The binder covers a surface of a PqqD family protein from Spirosomataceae that includes a small β-sheet and the helices beside it. The starting design, a 93-residue minibinder, lays its N-terminal loop and first strand along the helices and the edge of the sheet, and rests its fourth helix on the sheet's face.

Target sequence: MVNSLAKYRASQCQVSSNLCGSTILLNHRKGTYYELNEVGTTIWERLKTESVTFEELKALILDDYDVDVSVATNDLEKIINELLHEKLLEIA

Starting binder: KKYFRYSTRRYELEDPLFFNFFGSGIPLDEIIKEFLENGESGKEYQNEILERIKKKSKGSRRLALIIYKLFKELFKKFLKRERRRRRKRRRRQ

A model of the two together, with the target as the first chain:
């Protein structure tokens, strides 16, 4: 499902703000907002600043968090697919 | 290293929050233009927006803060867009 060569970046149809270590994301075309917890915030902050591959994001998680590679892989795949579905993330 | 747990919650803003929140006939673009032309009036619009946020939040301080933060990001984004548009218009003339 996730293409290992693709680069991902924050969509142009969103704005975001930090709220006490969480992230509030708005898709301003749809009028929906999302609250990401601390892990989601870490991932989102990277996606706001540059286009990155799945492997680069996985490395970020493994550096910052105590988690098995298989768990990180599965969860990151879910996160990426959710953000793509909600048009908060795009393939660059 | 920190504990890894990802979570997210999805909310529908009540549809009128951005459409009717700024007035059905007063889009954010017009608020931005007034701010650029009058400076101080832009701050007055922000104060009016804060009052509307209080009403829309129905006493929830958390919801009011969320709406306020999102409005600030939208205002900043659309202000940058309008400044760019005005710069291009001058160059064509």
């Amino acid at each position: 499902m996730v293409n290992s060569l693709a680069k991902y970046r924050a969509s142009q149809c969103q704005v975001s703000s930090n709220l006490c270590g969480s992230t509030i994301l708005l898709n301003h075309r749809k009028g929906t907002y999302y609250e990401l917890n601390e892990v989601g915030t870490t991932i989102w902050e990277r996606l706001k600043t540059e286009s990155v591959t799945f492997e680069e994001l996985k490395a970020l998680i493994l550096d910052d968090y105590d988690v098995d590679v298989s768990v990180a892989t599965n969860d990151l795949e879910k996160i990426i697919n959710e953000l793509l579905h909600e048009k908060l993330l795009e393939i660059a | 290293k920190k504990y890894f747990r990802y979570s997210t919650r999805r909310y529908e803003l009540e549809d009128p929050l951005f459409f009717n929140f700024f007035g059905s006939g007063i889009p954010l673009d017009e608020i931005i233009k007034e701010f650029l032309e009058n400076g101080e009036s832009g701050k007055e619009y922000q104060n009016e927006i804060l009052e509307r946020i209080k009403k829309k939040s129905k006493g929830s301080r958390r919801l009011a803060l969320i709406i306020y933060k999102l409005f600030k990001e939208l205002f900043k984004k659309f202000l940058k867009r309008e400044r760019r548009r005005r710069r291009k218009r001058r160059r064509r003339q």

All structures and effects here are computed, with no assay behind them. Each candidate is compared with the baseline, the best design up to that point.

## Candidate 1

Y6P/T8F/Y11L is predicted to improve binding. On the binder's first strand, T8 offers only a hydrogen bond to the backbone of target E35. F8 instead lies against target Y34, L36, I79, E82, L83, E86 and L88, a largely hydrophobic pocket well suited to an aromatic ring. L11 keeps the backbone pairing with target Y33 and adds packing on Y34 and E35, while P6 retains only target V39 from the tyrosine's contacts. Filling the pocket is the likeliest source of the gain, though no change is tested alone. All three enter the baseline.

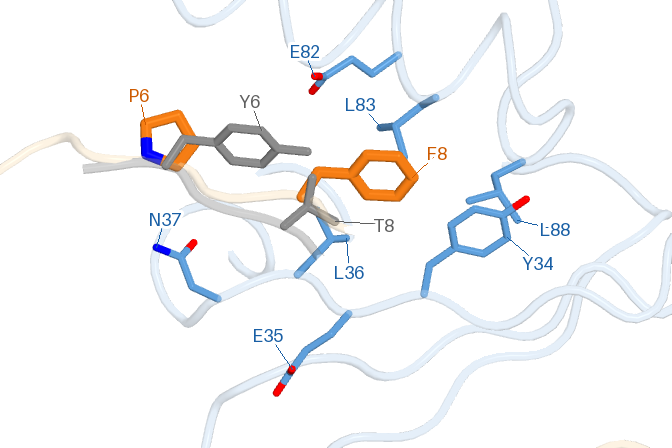
T8F and Y6P near target Y34, L36, N37, L83 and L88, with old side chains gray, new ones orange and target residues blue. Throughout, dashed lines are the polar contacts of just the one model drawn; the text counts only contacts that most of the models share.

## Candidate 2

S7G/L13M ranks worse. Glycine preserves the backbone hydrogen bonds to target N37 but loses the serine's packing against it, and may leave the loop more flexible. M13 touches target Y33 just as leucine does, so the visible loss is mainly at position 7.

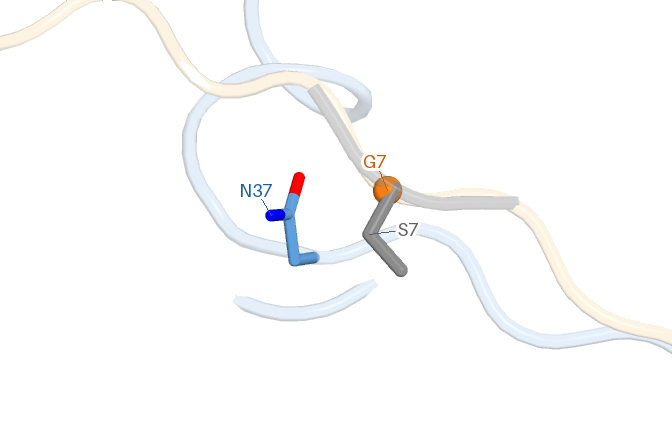
S7G beside target N37.

## Candidate 3

For F19V/L70I the predicted effect is strongly negative, and no reliable complex emerges. In the baseline, binder L70 reaches from the fourth helix to target V15, S16, I24, L25, L26 and Y33, while binder F19 touches target H28 and G31. Isoleucine branches closer to the backbone and may fit the sheet poorly, but the loss of the F19 ring could also matter.

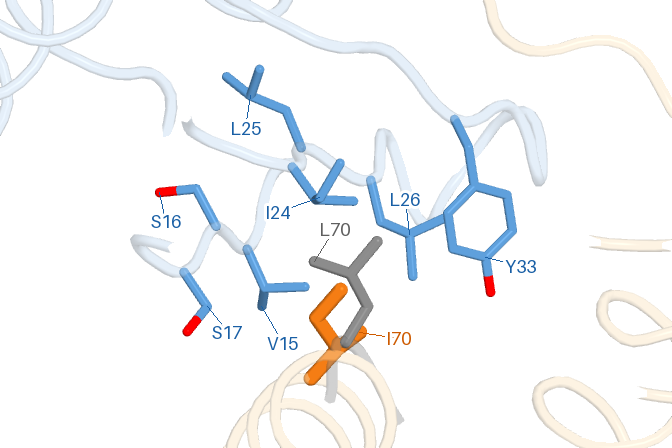
L70I with target V15, S16, I24, L25, L26 and Y33.

## Candidate 4

L11I/L13F/E73N is predicted to bind much more weakly. I11 and F13 keep their predecessors' contacts, and I11 adds target I24. N73 trades packing on target V15 for a hydrogen bond to the S16 backbone. Elsewhere, binder R62 loses its salt bridge to target E35. These modest shifts do not readily explain so large a drop.

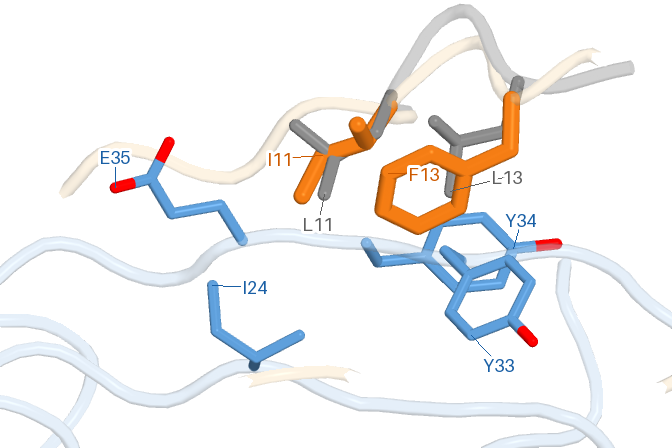
L11I and L13F near target I24, Y33, Y34 and E35.

## Candidate 5

K1H/F4Y/P6V is predicted to impair binding. Binder F4 occupies a second hydrophobic patch, around target V39, I61, Y65 and V67. Y4 stays there and hydrogen-bonds to target D75, but loses I43 and A72. V6 adds target I79, whereas H1 only grazes target D66. The new contacts apparently fail to repay the lost ones.

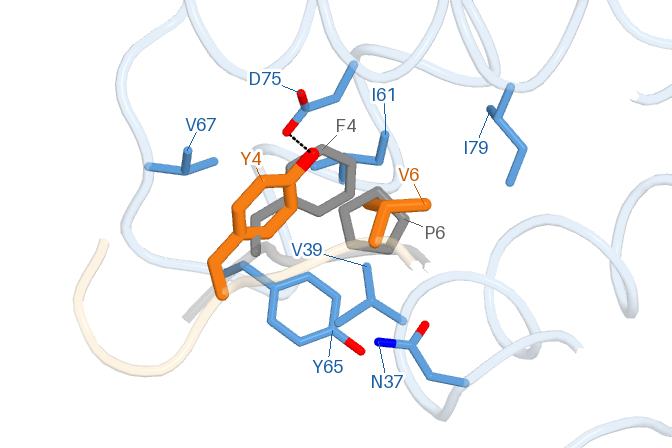
F4Y and P6V with target V39, I61, Y65, V67, D75 and I79.

## Candidate 6

F8M/L74H ranks far worse and yields no dependable pose. It replaces the rigid ring in the pocket by target L36 and L83 with a flexible chain, and puts a polar ring where binder L74 packs on target V15 and H28. Either change could weaken a hydrophobic anchor.

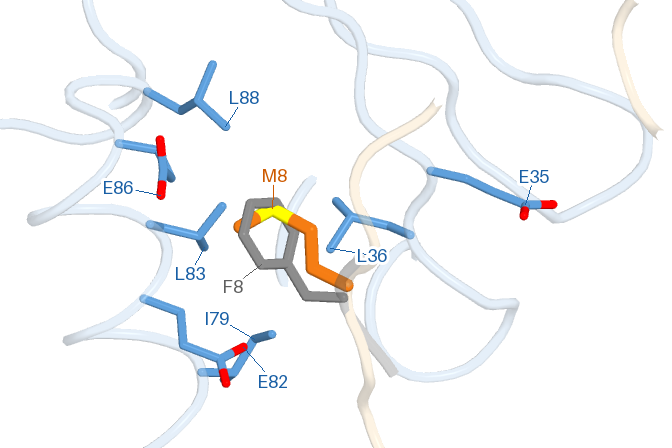
F8M near target L36, I79, E82, L83 and L88.

## Candidate 7

S7N/K69E/L70F is predicted to be highly deleterious. N7 preserves the contacts with target N37, but the fourth helix loses much of its hold. E69 gives up the lysine's packing on target S17, L19 and I24 and its hydrogen bond to the N18 backbone. F70 touches only target Y33, and binder K77 loses hydrogen bonds to target Q12 and H28. The ring may be too bulky to let the helix settle on the sheet.

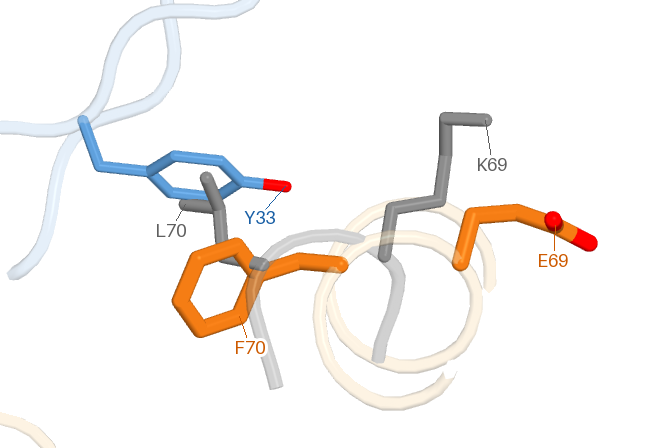
L70F and K69E with target Y33, the old binder superimposed on the new pose.

## Candidate 8

With R9V/L70K, predicted binding is far weaker and the binder cannot be placed with confidence. Valine cannot form the salt bridge from binder R9 to target E35, and lysine brings a charge to the nonpolar patch around target I24 and L26. Both are plausible costs.

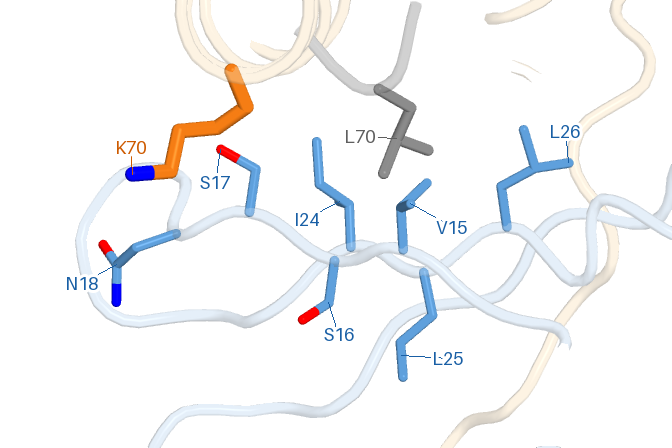
L70K near target V15, S16, I24, L25 and L26, with the variant placed on the baseline's pose.

## Candidate 9

P6K/E73Y also ranks far worse, without a trustworthy pose. Binder P6 rests on target V39, and binder E73 on target V15. Lysine removes the proline's backbone restraint and adds charge beside a hydrophobic residue, while tyrosine may crowd the helix against the sheet.

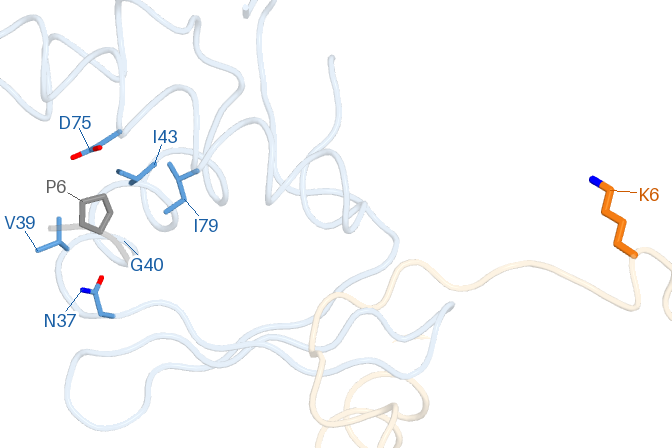
P6K near target N37, V39, I43, D75 and I79, with the variant placed on the baseline's pose.

## Candidate 10

F8L/I66L is predicted to impair binding severely. L8 remains in the pocket but no longer reaches target I79 or E86. L66 keeps target L19 and I24, although binder K69 loses target I24 and binder L70 loses target L26. Both changes conserve hydrophobicity, which suggests that size and shape matter too.

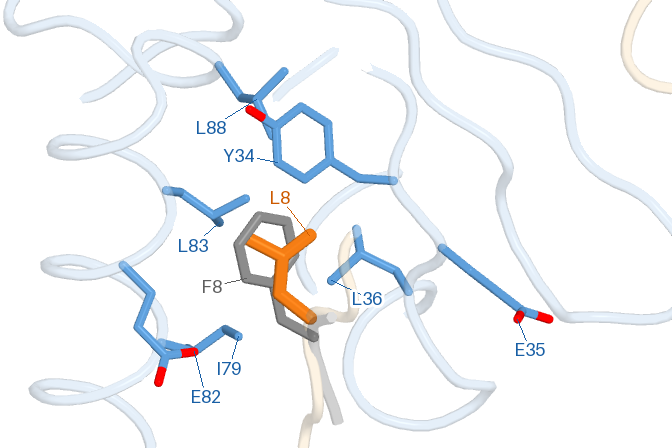
F8L with target Y34, L36, I79, E82, L83 and L88.

## Candidate 11

The predicted effect of R9H/R62L is negative. Both binder arginines form salt bridges with target E35. H9 keeps the backbone pairing and still hydrogen-bonds to that residue, while L62 merely brushes target L19. Leaving the glutamate without either charged partner probably accounts for the decline.

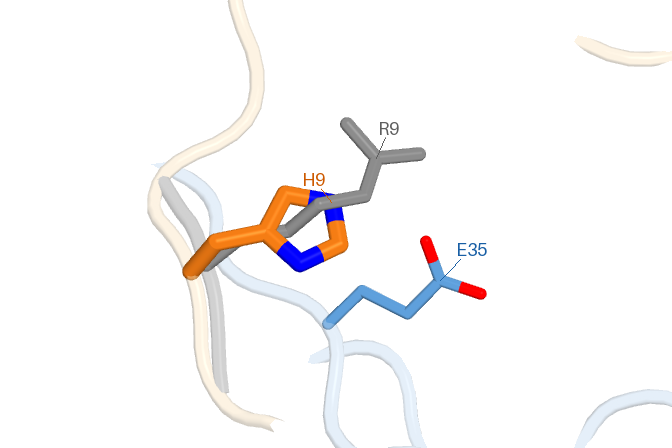
R9H beside target E35.

## Candidate 12

K1H/R5F/K69Y is predicted to be neutral. H1 loses target D66, F5 keeps the backbone hydrogen bond to target N37, and Y69 retains only target L19 from the lysine's contacts. Binder P16 gains a contact with target Y33. The three replaced side chains seem dispensable in this combination, but the baseline is kept.

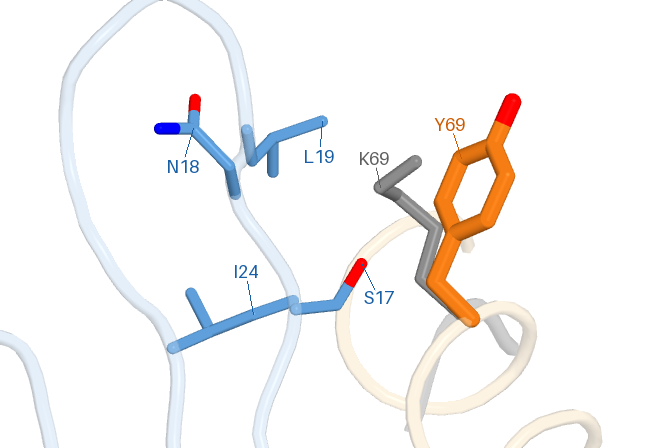
K69Y near target S17, N18, L19 and I24.

## Candidate 13

F4Y/G42L is predicted to bind more tightly. Unlike in candidate 5, Y4 leaves the hydrophobic patch, packing on target N37 and V39 and hydrogen-bonding to E38. Binder Y3 takes its place against target V39, I61, Y65 and V67, with a hydrogen bond to D75. Binder K1 now pairs with the backbone of target D64 and D66.

Position 42 makes no lasting target contact before or after, though leucine may stabilize the binder's third helix. Since F4Y appears in both a worse and a better candidate, its value cannot be separated from its context. Both changes are carried forward.

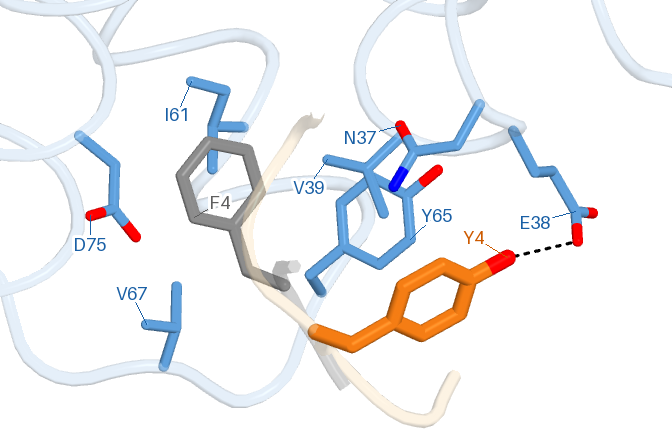
F4Y with target N37, E38, V39, I61, Y65, V67 and D75.

## Candidate 14

L11F/F18Q ranks worse than the new baseline. F11 keeps the leucine's contacts and adds target I24, which binder K69 loses. Q18 gives up a faint contact with target H28 and Y33. As with I11 in candidate 4, reaching I24 comes with no overall gain, and the contacts leave the cause unclear.

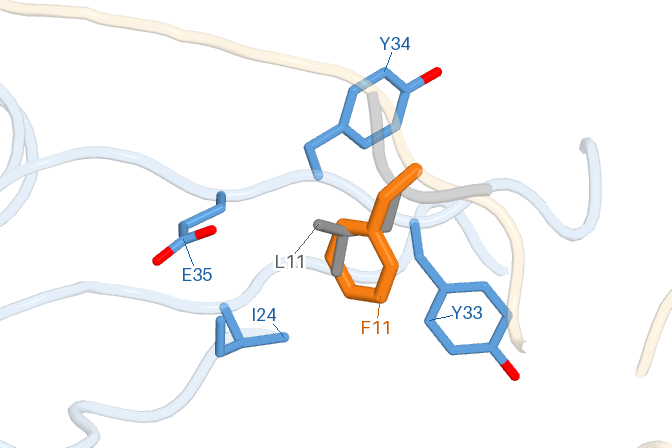
L11F near target I24, Y33, Y34 and E35.

## Candidate 15

Y3N/F8L/L74E is predicted to be strongly deleterious, and no credible complex forms. It removes the binder's ring from the patch at target I61 and Y65, shrinks the side chain in the pocket at target L36, and places an acid by target V15. With three packing sites altered at once, none can be singled out.

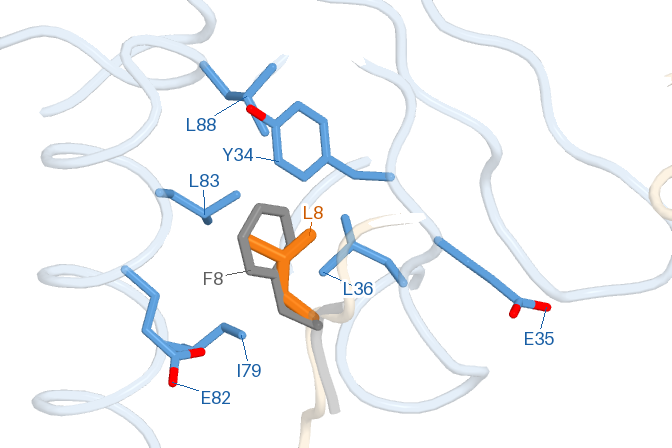
F8L near target Y34, L36, I79, L83 and L88.

## Candidate 16

P6L/F19A is predicted to bind more weakly. L6 keeps target V39 and D75 and exchanges I43 for I79, while A19 loses a marginal contact with target G31. The binder's N-terminal loop also rearranges: K1 loses its backbone pairing, Y3 loses target V39, and Y4 reaches target I61 and Y65. Proline may help hold this loop in register.

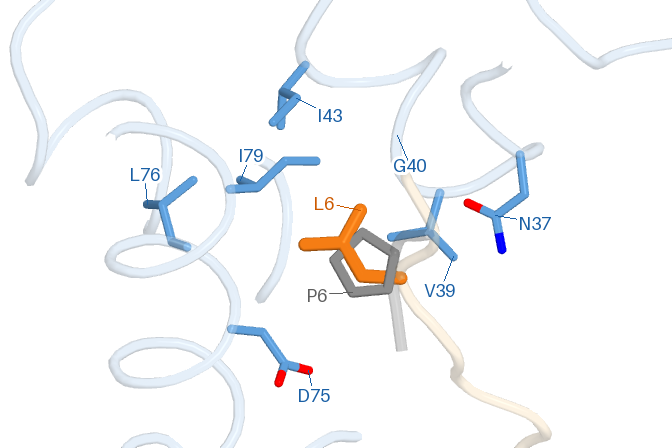
P6L with target N37, V39, I43, D75 and I79.

## Candidate 17

P6Q/F18L/I66F ranks far worse and leaves the pose unresolved. Glutamine puts a flexible polar group where binder P6 meets target V39 and I43. Phenylalanine adds bulk where binder I66 meets target L19 and I24, and F18L alters a peripheral contact. The result fits a preference for proline at position 6 without isolating it.

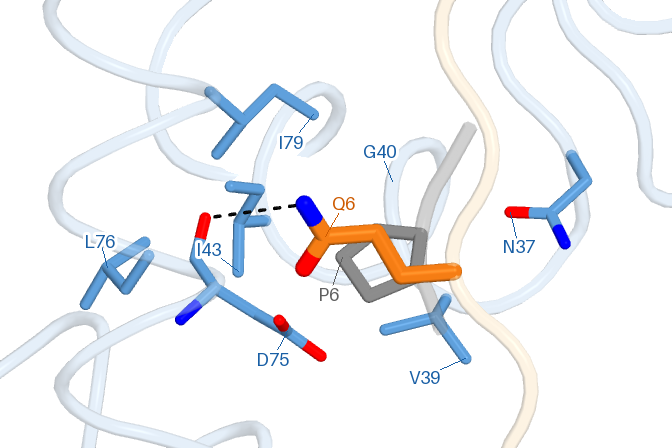
P6Q near target N37, V39, I43, D75 and I79.

## Candidate 18

For K1L/F19M/L70A the predicted effect is large and negative. L1 loses the backbone pairing with target D66, and M19 touches target K30. A70 makes none of the leucine's contacts with the sheet. The pose shifts, with binder L65 and I66 leaving target L19 and binder R62 losing target E35. Alanine is probably too small to anchor the helix.

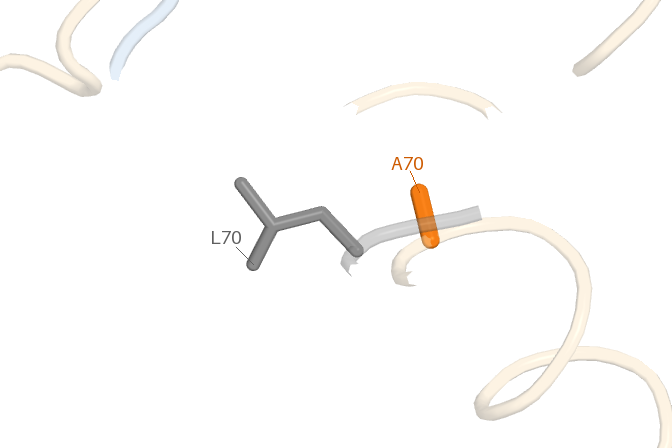
L70A, with the old binder superimposed on the new pose and no target residue near enough to draw.

## Candidate 19

Q46L/L63E is predicted to be beneficial. Neither position, on the binder's third and fourth helices respectively, makes a persistent target contact before or after. The contacts therefore do not explain the gain, which might arise within the binder's own fold. Both changes are kept.

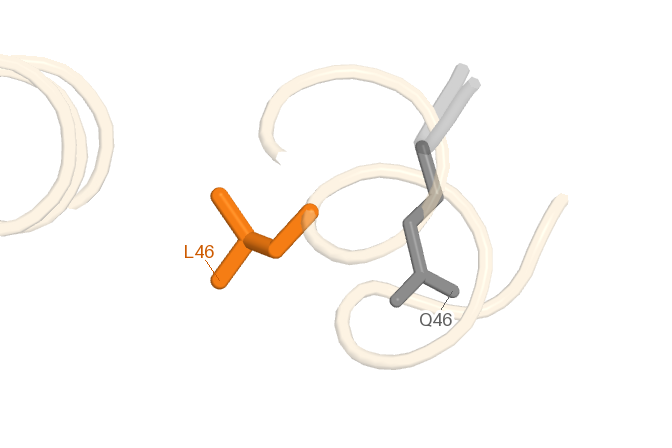
Q46L, with the old binder superimposed on the new pose and no target residue within drawing range.

## What the predictions favor

Candidate 19 is the best design overall. It carries F4Y/Y6P/T8F/Y11L/G42L/Q46L/L63E, ranks far better than the starting binder, and has a confidently predicted interface.

Final binder: KKYYRPSFRRLELEDPLFFNFFGSGIPLDEIIKEFLENGESLKEYLNEILERIKKKSKGSRREALIIYKLFKELFKKFLKRERRRRRKRRRRQ

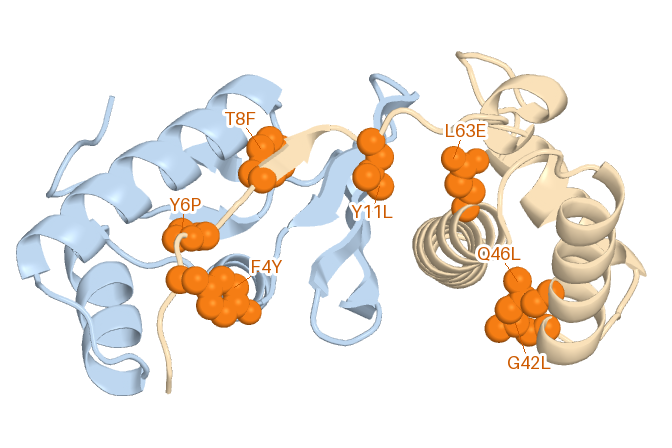
The final complex, with the target pale blue, the binder pale orange and side chains that differ from the start as orange spheres.

The predictions favor three hydrophobic anchors, although this is inferred from changes made in groups. Binder F8 fills the pocket around target L36, I79 and L83, and candidates with leucine or methionine there all rank far worse. Binder L70 fits the sheet at target V15, I24, L26 and Y33, flanked by I66 and L74; candidates with isoleucine, phenylalanine, lysine or alanine at position 70 fare similarly badly. An aromatic residue in the binder's N-terminal loop, finally Y3, covers target V39, I61, Y65 and V67.

Between these anchors, the predictions favor backbone pairing from binder S7, R9 and L11 to target N37, E35 and Y33, proline at binder position 6, and arginines at 9 and 62 to meet target E35. Binder positions 1, 5 and 69 appear more tolerant. The changes to avoid are those that bring charged or polar groups to the anchors, alter their size or branching, or take away the salt bridges to target E35.